Researcher: The target is a winged helix-turn-helix domain-containing protein from Micrococcales.

Target sequence: MPEDTTLHVGRCVLDPVARELTCDGEPVQLSPRELQLAHLLMSHADRVVTRREALEAVWGSAARENVLDVYIRYLRARLGADAIATARGIGYRFLG

Starting minibinder: NIALYRLIRRMLKYAASQLKEIRKVLRKSRPGSKKAMKEVKDMLEAIIDELKFMFEEFLKEQQ

A model of the two together, with the target as the first chain:
């Protein structure tokens, strides 16, 4: 039986099969890794995703530590400054 | 090869968008700021990594 894998967090709706993100009903274009990061954060929107979790899930064990912060900047540019909260010293939480 | 040209177009669009973000950092920065230069370096490295990832994904599709 097919299940709805669509994620709804705040203003944002992600269809991970179609690789389509909308916020307030408007399409948002993301690169493949930006989409992977958004998917991860939206899948765990009920908590802070730690920096280690995000780096390992999206970039793997060889990732430079600062790459996550850059991609968060990119997502905020696409989604709005308030779409993702920073938990200092811990990680990030998707708010939509 | 139409698939490759489509990939190149997506890569160019992505790079252009990210360079626009870099320009925003530079506009907000004082000339010669070491902090701004580090941010730009990190942003450029991320662009390069993403472009490589996009190409790697394309190659997997050709197998």
């Amino acid at each position: 039986m097919p299940e709805d894998t669509t994620l709804h967090v705040g203003r944002c709706v992600l269809d991970p099969v179609a690789r389509e993100l909308t916020c307030d009903g408007e399409p948002v274009q993301l690169s493949p890794r930006e989409l992977q990061l958004a998917h991860l954060l939206m899948s765990h929107a009920d908590r802070v995703v730690t920096r280690r979790e995000a780096l390992e899930a999206v970039w793997g064990s060889a990732a430079r530590e600062n790459v996550l912060d850059v991609y968060i900047r990119y997502l905020r540019a696409r989604l709005g400054a308030d779409a993702i909260a920073t938990a200092r010293g811990i990680g990030y939480r998707f708010l939509g | 090869n139409i698939a490759l040209y489509r990939l190149i177009r997506r890569m160019l669009k992505y790079a252009a968008s990210q360079l626009k973000e870099i320009r925003k950092v530079l506009r907000k920065s004082r000339p010669g700021s070491k902090k701004a230069m580090k941010e730009v370096k990190d942003m450029l490295e991320a662009i390069i990594d993403e472009l490589k990832f996009m190409f790697e994904e394309f190659l997997k599709e050709q197998q």

All structures and outcomes here are computational estimates, not measurements.

The first step puts tyrosine in place of Asp49 and glutamine in place of Glu50, on the binder's second helix. Asp49 forms a salt bridge with target Arg64, while Glu50 hydrogen-bonds to target Ser31, Tyr71 and the Arg33 backbone. Tell me whether the variant gains or loses predicted affinity.

Modeller: It loses predicted affinity, so the starting design remains the parent, the one we build on. The variant has no reliable placement on the target. Losing acidic groups near the target's arginines may be responsible, but neither mutation can be blamed alone.

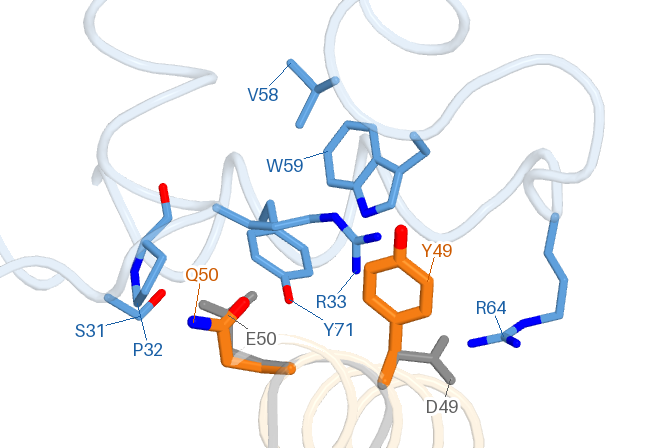
Tyr49 and Gln50 are overlaid on the parent's pose near target Ser31, Arg33, Arg64 and Tyr71, with old side chains gray, new ones orange and target residues blue. The close-ups each come from a single predicted structure, whose polar contacts are dashed; the text goes by what most predictions agree on, which may be fewer bonds.

Researcher: On the first helix, binder Arg10 makes no lasting contact with the target. Is predicted binding enhanced by tyrosine in place of Arg10?

Modeller: No, it is essentially unaltered, and the parent stays. Tyr10 hydrogen-bonds to the backbone of target Leu30, but that bond apparently adds little.

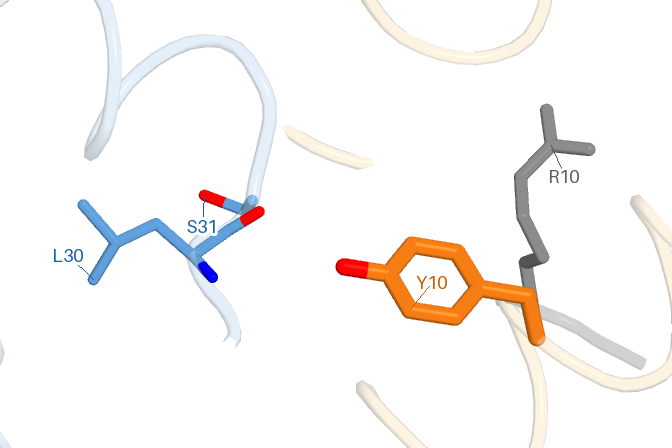
Tyrosine in place of Arg10, near target Leu30 and Ser31.

Researcher: Would you be able to tell me whether proline in place of Glu50, the partner of target Ser31, Arg33 and Tyr71, damages the modelled interface?

Modeller: Yes, binding is predicted to suffer, so Glu50 stays. No dependable bound arrangement emerges. Proline lacks the carboxylate that accepts those hydrogen bonds and also tends to disrupt helices, so either effect could be the cause.

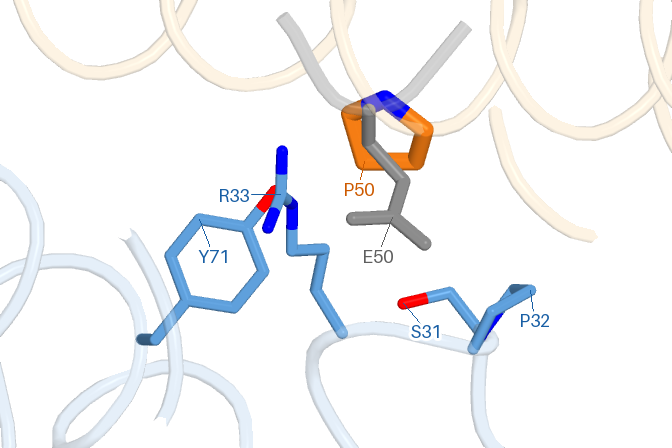
Proline in place of Glu50, near target Ser31, Pro32, Arg33 and Tyr71.

Researcher: This step puts arginine in place of both Glu45 and Glu50. On the second helix, Glu45 pairs with target Arg64, while Glu50 holds target Ser31, Arg33 and Tyr71. Is the result predicted to be a weaker binder?

Modeller: Yes, weaker in the prediction, and both mutations are dropped. The variant's position is uncertain. Positive charges facing target Arg33 and Arg64 would plausibly be repelled, though the two effects cannot be separated.

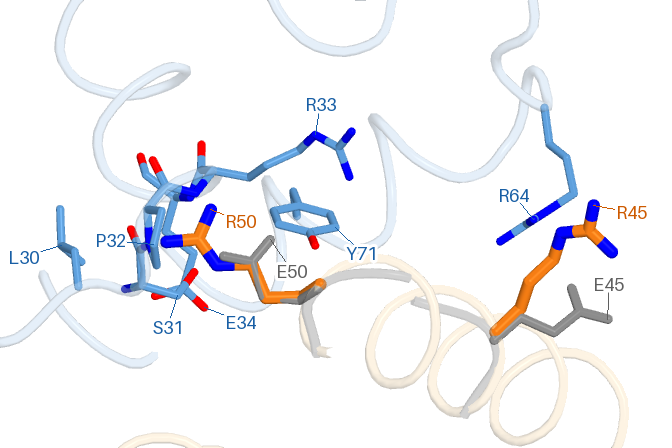
Arg45 and Arg50 are overlaid on the parent's pose near target Ser31, Arg33, Arg64 and Tyr71.

Researcher: Ile47, on the binder's second helix, only grazes target Tyr74. With leucine in place of Ile47, is the binder expected to bind more or less avidly?

Modeller: More avidly, by the prediction, and this becomes the parent. Leu47 has no steady target contact itself, but binder Tyr14 now rests against target Glu34, and binder Asp42 against target Asn66. Leucine suits helices better than beta-branched isoleucine and may help the binder's helices settle together, so the benefit looks indirect.

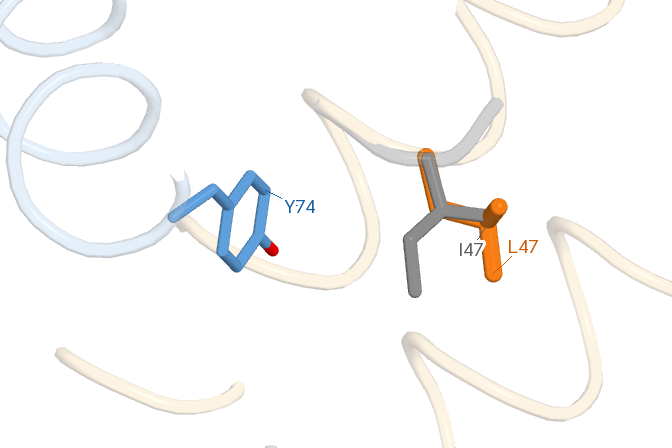
Leucine in place of Ile47, with target Tyr74.

Researcher: In this parent, Ser17 on the first helix lightly brushes target Arg78. Tell me whether lysine in place of Ser17 gains or loses predicted affinity.

Modeller: Neither; computed affinity is about the same, and Ser17 stays. Lys17 lies against target Arg78, bringing two positive charges close. The added packing and the repulsion may roughly cancel.

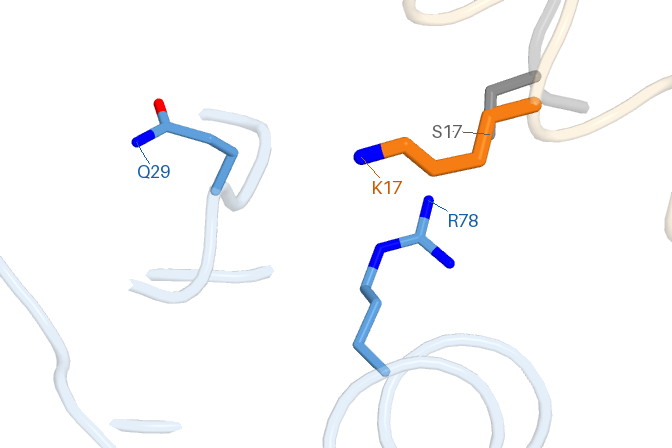
Lysine in place of Ser17, near target Gln29 and Arg78.

Researcher: Binder Met43, on the second helix, makes light contact with target Val70, Arg73 and Tyr74. Is modelled binding enhanced by tyrosine in place of Met43?

Modeller: No, it is diminished, and Met43 is retained. The variant cannot be placed with confidence, so there are no contacts to explain it. A rigid aromatic ring may fit poorly against this target helix, where flexible methionine can adapt.

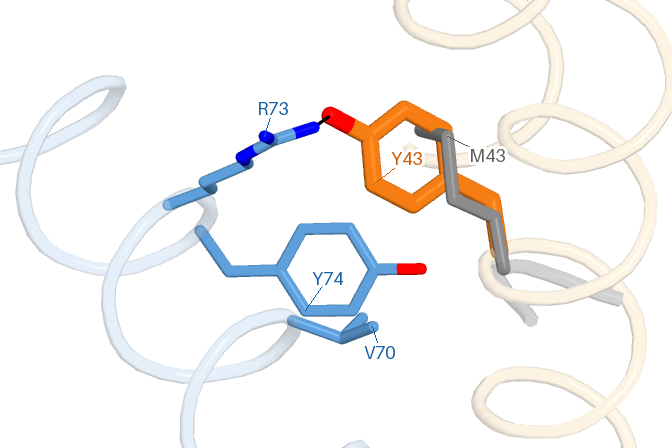
Tyrosine in place of Met43, near target Val70, Arg73 and Tyr74.

Researcher: Tyr14, on the binder's first helix, sits against target Ser31 and Glu34 and hydrogen-bonds to the latter. Can you tell me whether tryptophan in place of Tyr14 damages the modelled interface?

Modeller: No, it is predicted to benefit binding, and Trp14 joins Leu47 in the parent. It keeps those contacts and also reaches target Tyr74, while binder Glu21 gains contact with target Ala77. The larger ring probably covers more surface while still offering a hydrogen-bond donor.

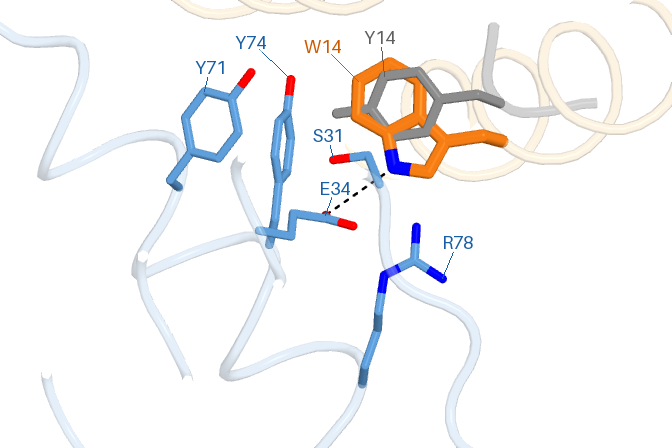
Tryptophan in place of Tyr14, near target Ser31, Glu34 and Tyr74.

Researcher: Binder Asp49 still has its salt bridge to target Arg64. Does asparagine in place of Asp49 make this a weaker binder in the predictions?

Modeller: No, predicted binding is about unchanged, and the parent stands. Asn49 loses the bridge and only skims target Arg33. That charge seems dispensable, which suggests that replacing binder Glu50 matters in the first step, although tyrosine at binder position 49 could carry its own cost.

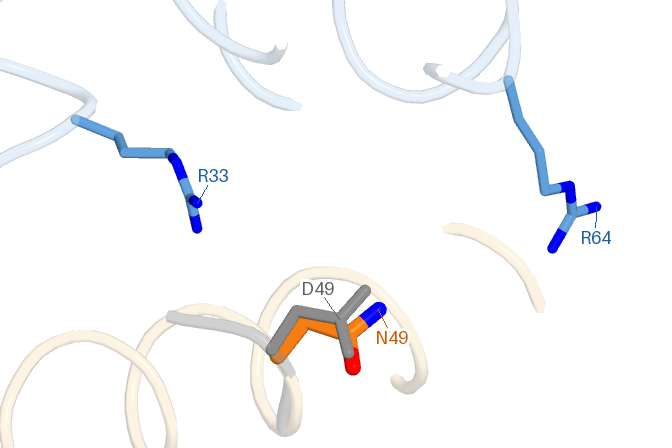
Asparagine in place of Asp49, near target Arg33 and Arg64.

Researcher: Ala46, on the binder's second helix, nestles against target Val70. With methionine in place of Ala46, is modelled binding more or less avid?

Modeller: Apparently neither; the prediction hardly moves, and Ala46 stays. Met46 reaches target Asn66 and Val67 as well as Val70. However, binder Trp14 loses its packing against target Tyr74, and binder Met43 loses its packing against target Arg73 and a backbone hydrogen bond with target Tyr74. The extra bulk seems to trade one set of contacts for another.

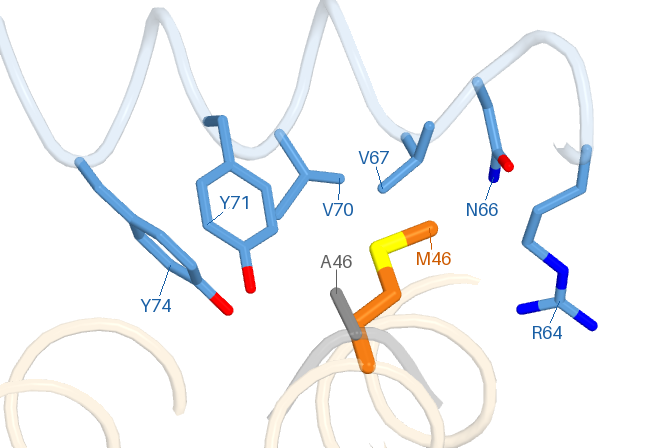
Methionine in place of Ala46, near target Asn66, Val67 and Val70.

Researcher: Now take lysine in place of Glu50 with arginine in place of Phe53. In this parent, Glu50 adds a salt bridge with target Arg33 to its hydrogen bonds, and Phe53, a helical turn along, covers target Pro32 and Arg33. Tell me whether predicted affinity rises or falls.

Modeller: It falls sharply, and the parent is kept. No trustworthy pose results. The pair removes both a carboxylate and an aromatic surface, and probably introduces repulsion from target Arg33. Each mutation's share is unknown.

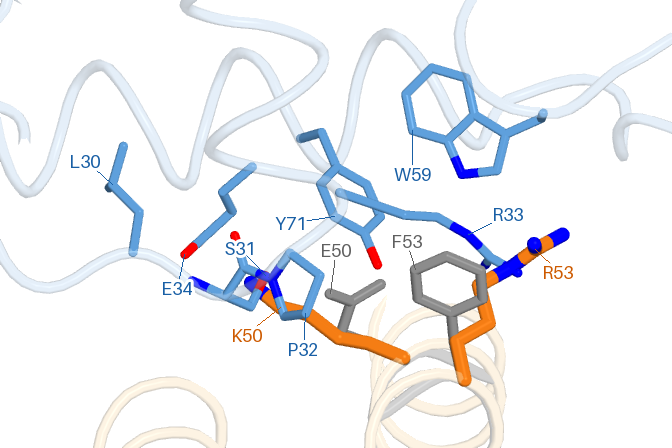
Lys50 and Arg53 are overlaid on the parent's pose near target Ser31, Pro32, Arg33 and Tyr71.

Researcher: Gln18, on the binder's first helix, leans on target Tyr74. Is computed binding enhanced by glycine in place of Gln18?

Modeller: Yes, it is enhanced, and Gly18 is carried forward with Trp14 and Leu47. Glycine hardly contacts target Tyr74, but binder Glu21 now lies against that ring and forms a salt bridge with target Arg73. Glycine usually costs helix stability, yet here removing a side chain may give a neighbour room to engage.

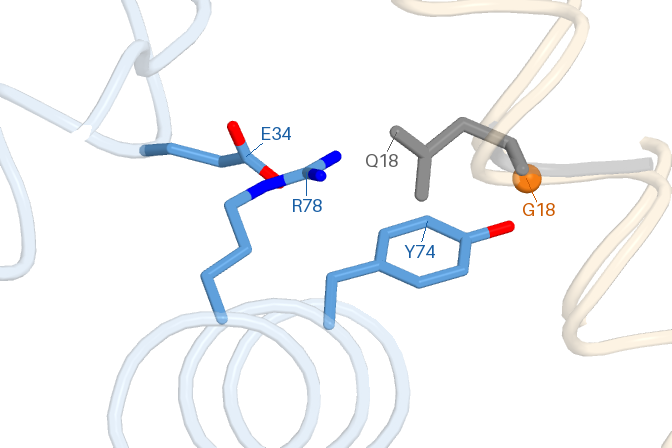
Glycine in place of Gln18, near target Glu34, Tyr74 and Arg78.

Researcher: So Glu21, on the binder's first helix, pairs with target Arg73 and touches target Tyr74 and Ala77. Would aspartate in place of Glu21 damage the modelled interface?

Modeller: Yes, binding is expected to suffer badly, so Glu21 stays. Asp21 has no salt bridge and only faint contact with target Tyr74 and Arg78, and binder Ala46 loses its packing against target Tyr71. The charge is the same but the side chain is one carbon shorter, so reach appears to be crucial.

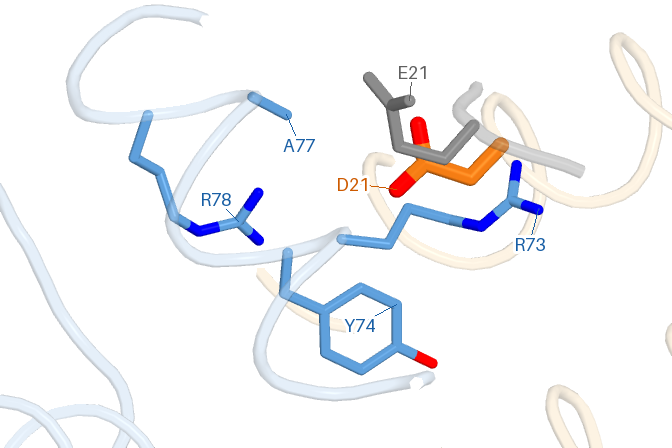
Aspartate in place of Glu21, near target Arg73, Tyr74, Ala77 and Arg78.

Researcher: This step puts arginine in place of Met43 and glutamate in place of Lys60. Met43 contacts target Val70 and Arg73 and has a backbone hydrogen bond with target Tyr74. Lys60, late in the same binder helix, has no regular target partner. Does the pair weaken predicted binding?

Modeller: Yes, greatly, and neither mutation is kept. The bound arrangement is unresolved. An arginine beside target Arg73 and the nonpolar Val70 is the likelier culprit, but this step does not isolate it.

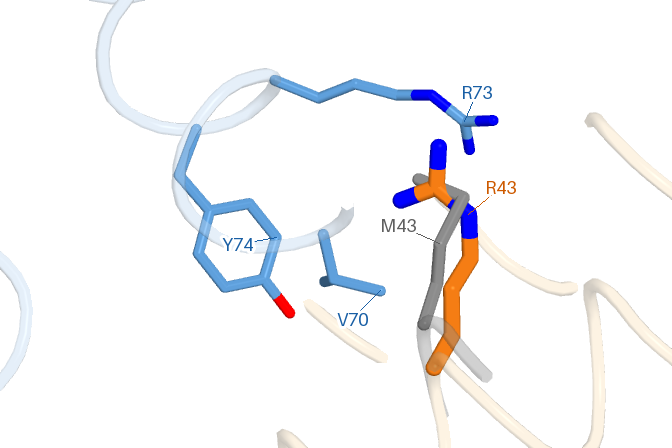
Arginine in place of Met43, near target Val70, Arg73 and Tyr74.

Researcher: Binder Glu45 forms a salt bridge with target Arg64. With proline in place of Glu45, is the binder predicted to bind more or less avidly?

Modeller: Less avidly, the prediction suggests, and the parent is unchanged. Pro45 scarcely reaches target Arg64, and binder Ala46 no longer rests on target Tyr71. The lost bridge could matter, as could proline's distortion of the helix.

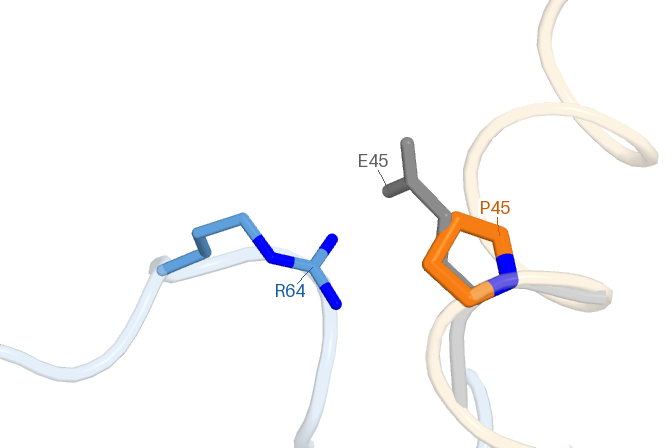
Proline in place of Glu45, with target Arg64.

Researcher: Consider tyrosine in place of both Trp14 and Phe53. Trp14 contacts target Ser31, Glu34 and Tyr74, hydrogen-bonding to Glu34, while Phe53 lies over target Pro32 and Arg33. Is predicted binding enhanced?

Modeller: Yes, it is enhanced, and both mutations enter the parent. Tyr53 keeps the ring's packing and adds a hydrogen bond to target Gln36. The restored Tyr14 holds target Ser31 and Glu34, with the hydrogen bond, and meets Arg78 instead of Tyr74. Binder Asp49 also gains a backbone hydrogen bond with target Arg33. The new hydroxyl on Tyr53 is a plausible explanation, but neither mutation can take the credit alone.

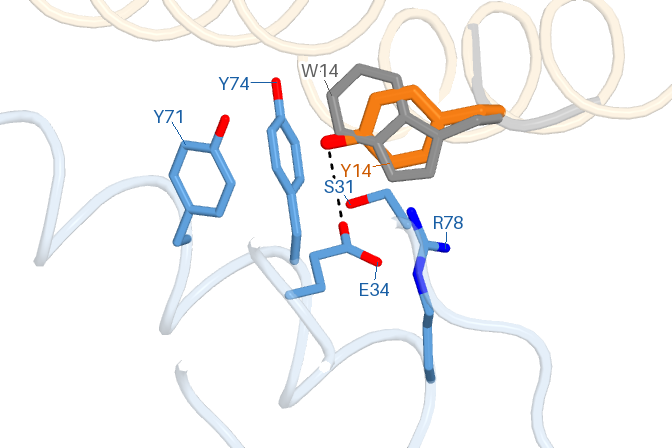
Tyrosine in place of Trp14, near target Ser31, Glu34, Tyr74 and Arg78.

Researcher: Binder Glu45 still pairs with target Arg64. Does asparagine in place of Glu45 make the modelled binder weaker?

Modeller: No, computed binding is essentially unchanged, and Glu45 stays. Asn45 gives up the bridge and only grazes target Arg64. Since that costs so little, proline's penalty here more likely comes from its effect on the helix.

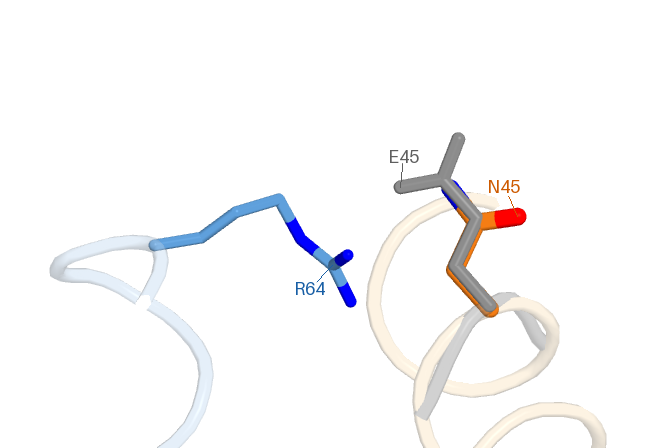
Asparagine in place of Glu45, with target Arg64.

Researcher: Which design comes out best overall?

Modeller: The best design is: NIALYRLIRRMLKYAASGLKEIRKVLRKSRPGSKKAMKEVKDMLEALIDELKYMFEEFLKEQQ

It carries glycine in place of Gln18, leucine in place of Ile47 and tyrosine in place of Phe53, with position 14 back at tyrosine. It is predicted to bind far better than the starting design, with a confidently modelled interface.

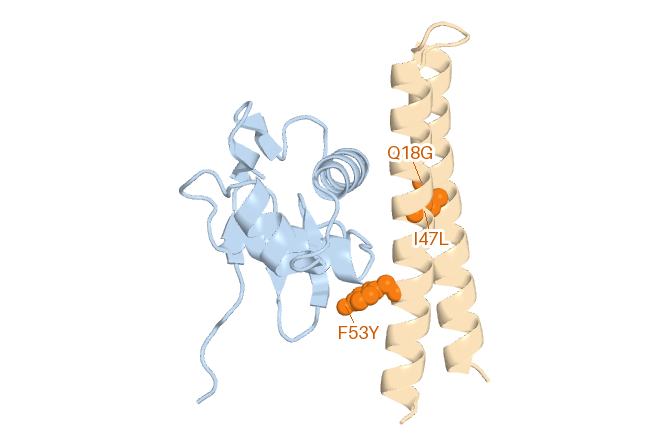
The whole final complex, with the target pale blue, the binder pale orange and side chains that differ from the start as orange spheres.

Researcher: What does this target want from a binder?

Modeller: The predictions favor two well-placed binder glutamates: Glu50 for target Ser31, Arg33 and Tyr71, and Glu21, long enough to reach target Arg73. They favor aromatic residues that can hydrogen-bond, with tyrosine or tryptophan at binder position 14 beside target Glu34, and probably tyrosine at 53 over target Pro32 and Arg33. Facing the target helix that bears Val70 and Tyr74, the binder does well with flexible Met43 and tiny Gly18, supported by Leu47. Alanine is enough at position 46.

They disfavor shortening binder Glu21, putting proline in the second helix at 45 or 50, and placing tyrosine at 43. Every variant that replaces Glu50 fares worse, as do the paired mutations that bring positive charge toward target Arg33 or Arg73. By contrast, either salt bridge to target Arg64 can be given up individually with little predicted cost.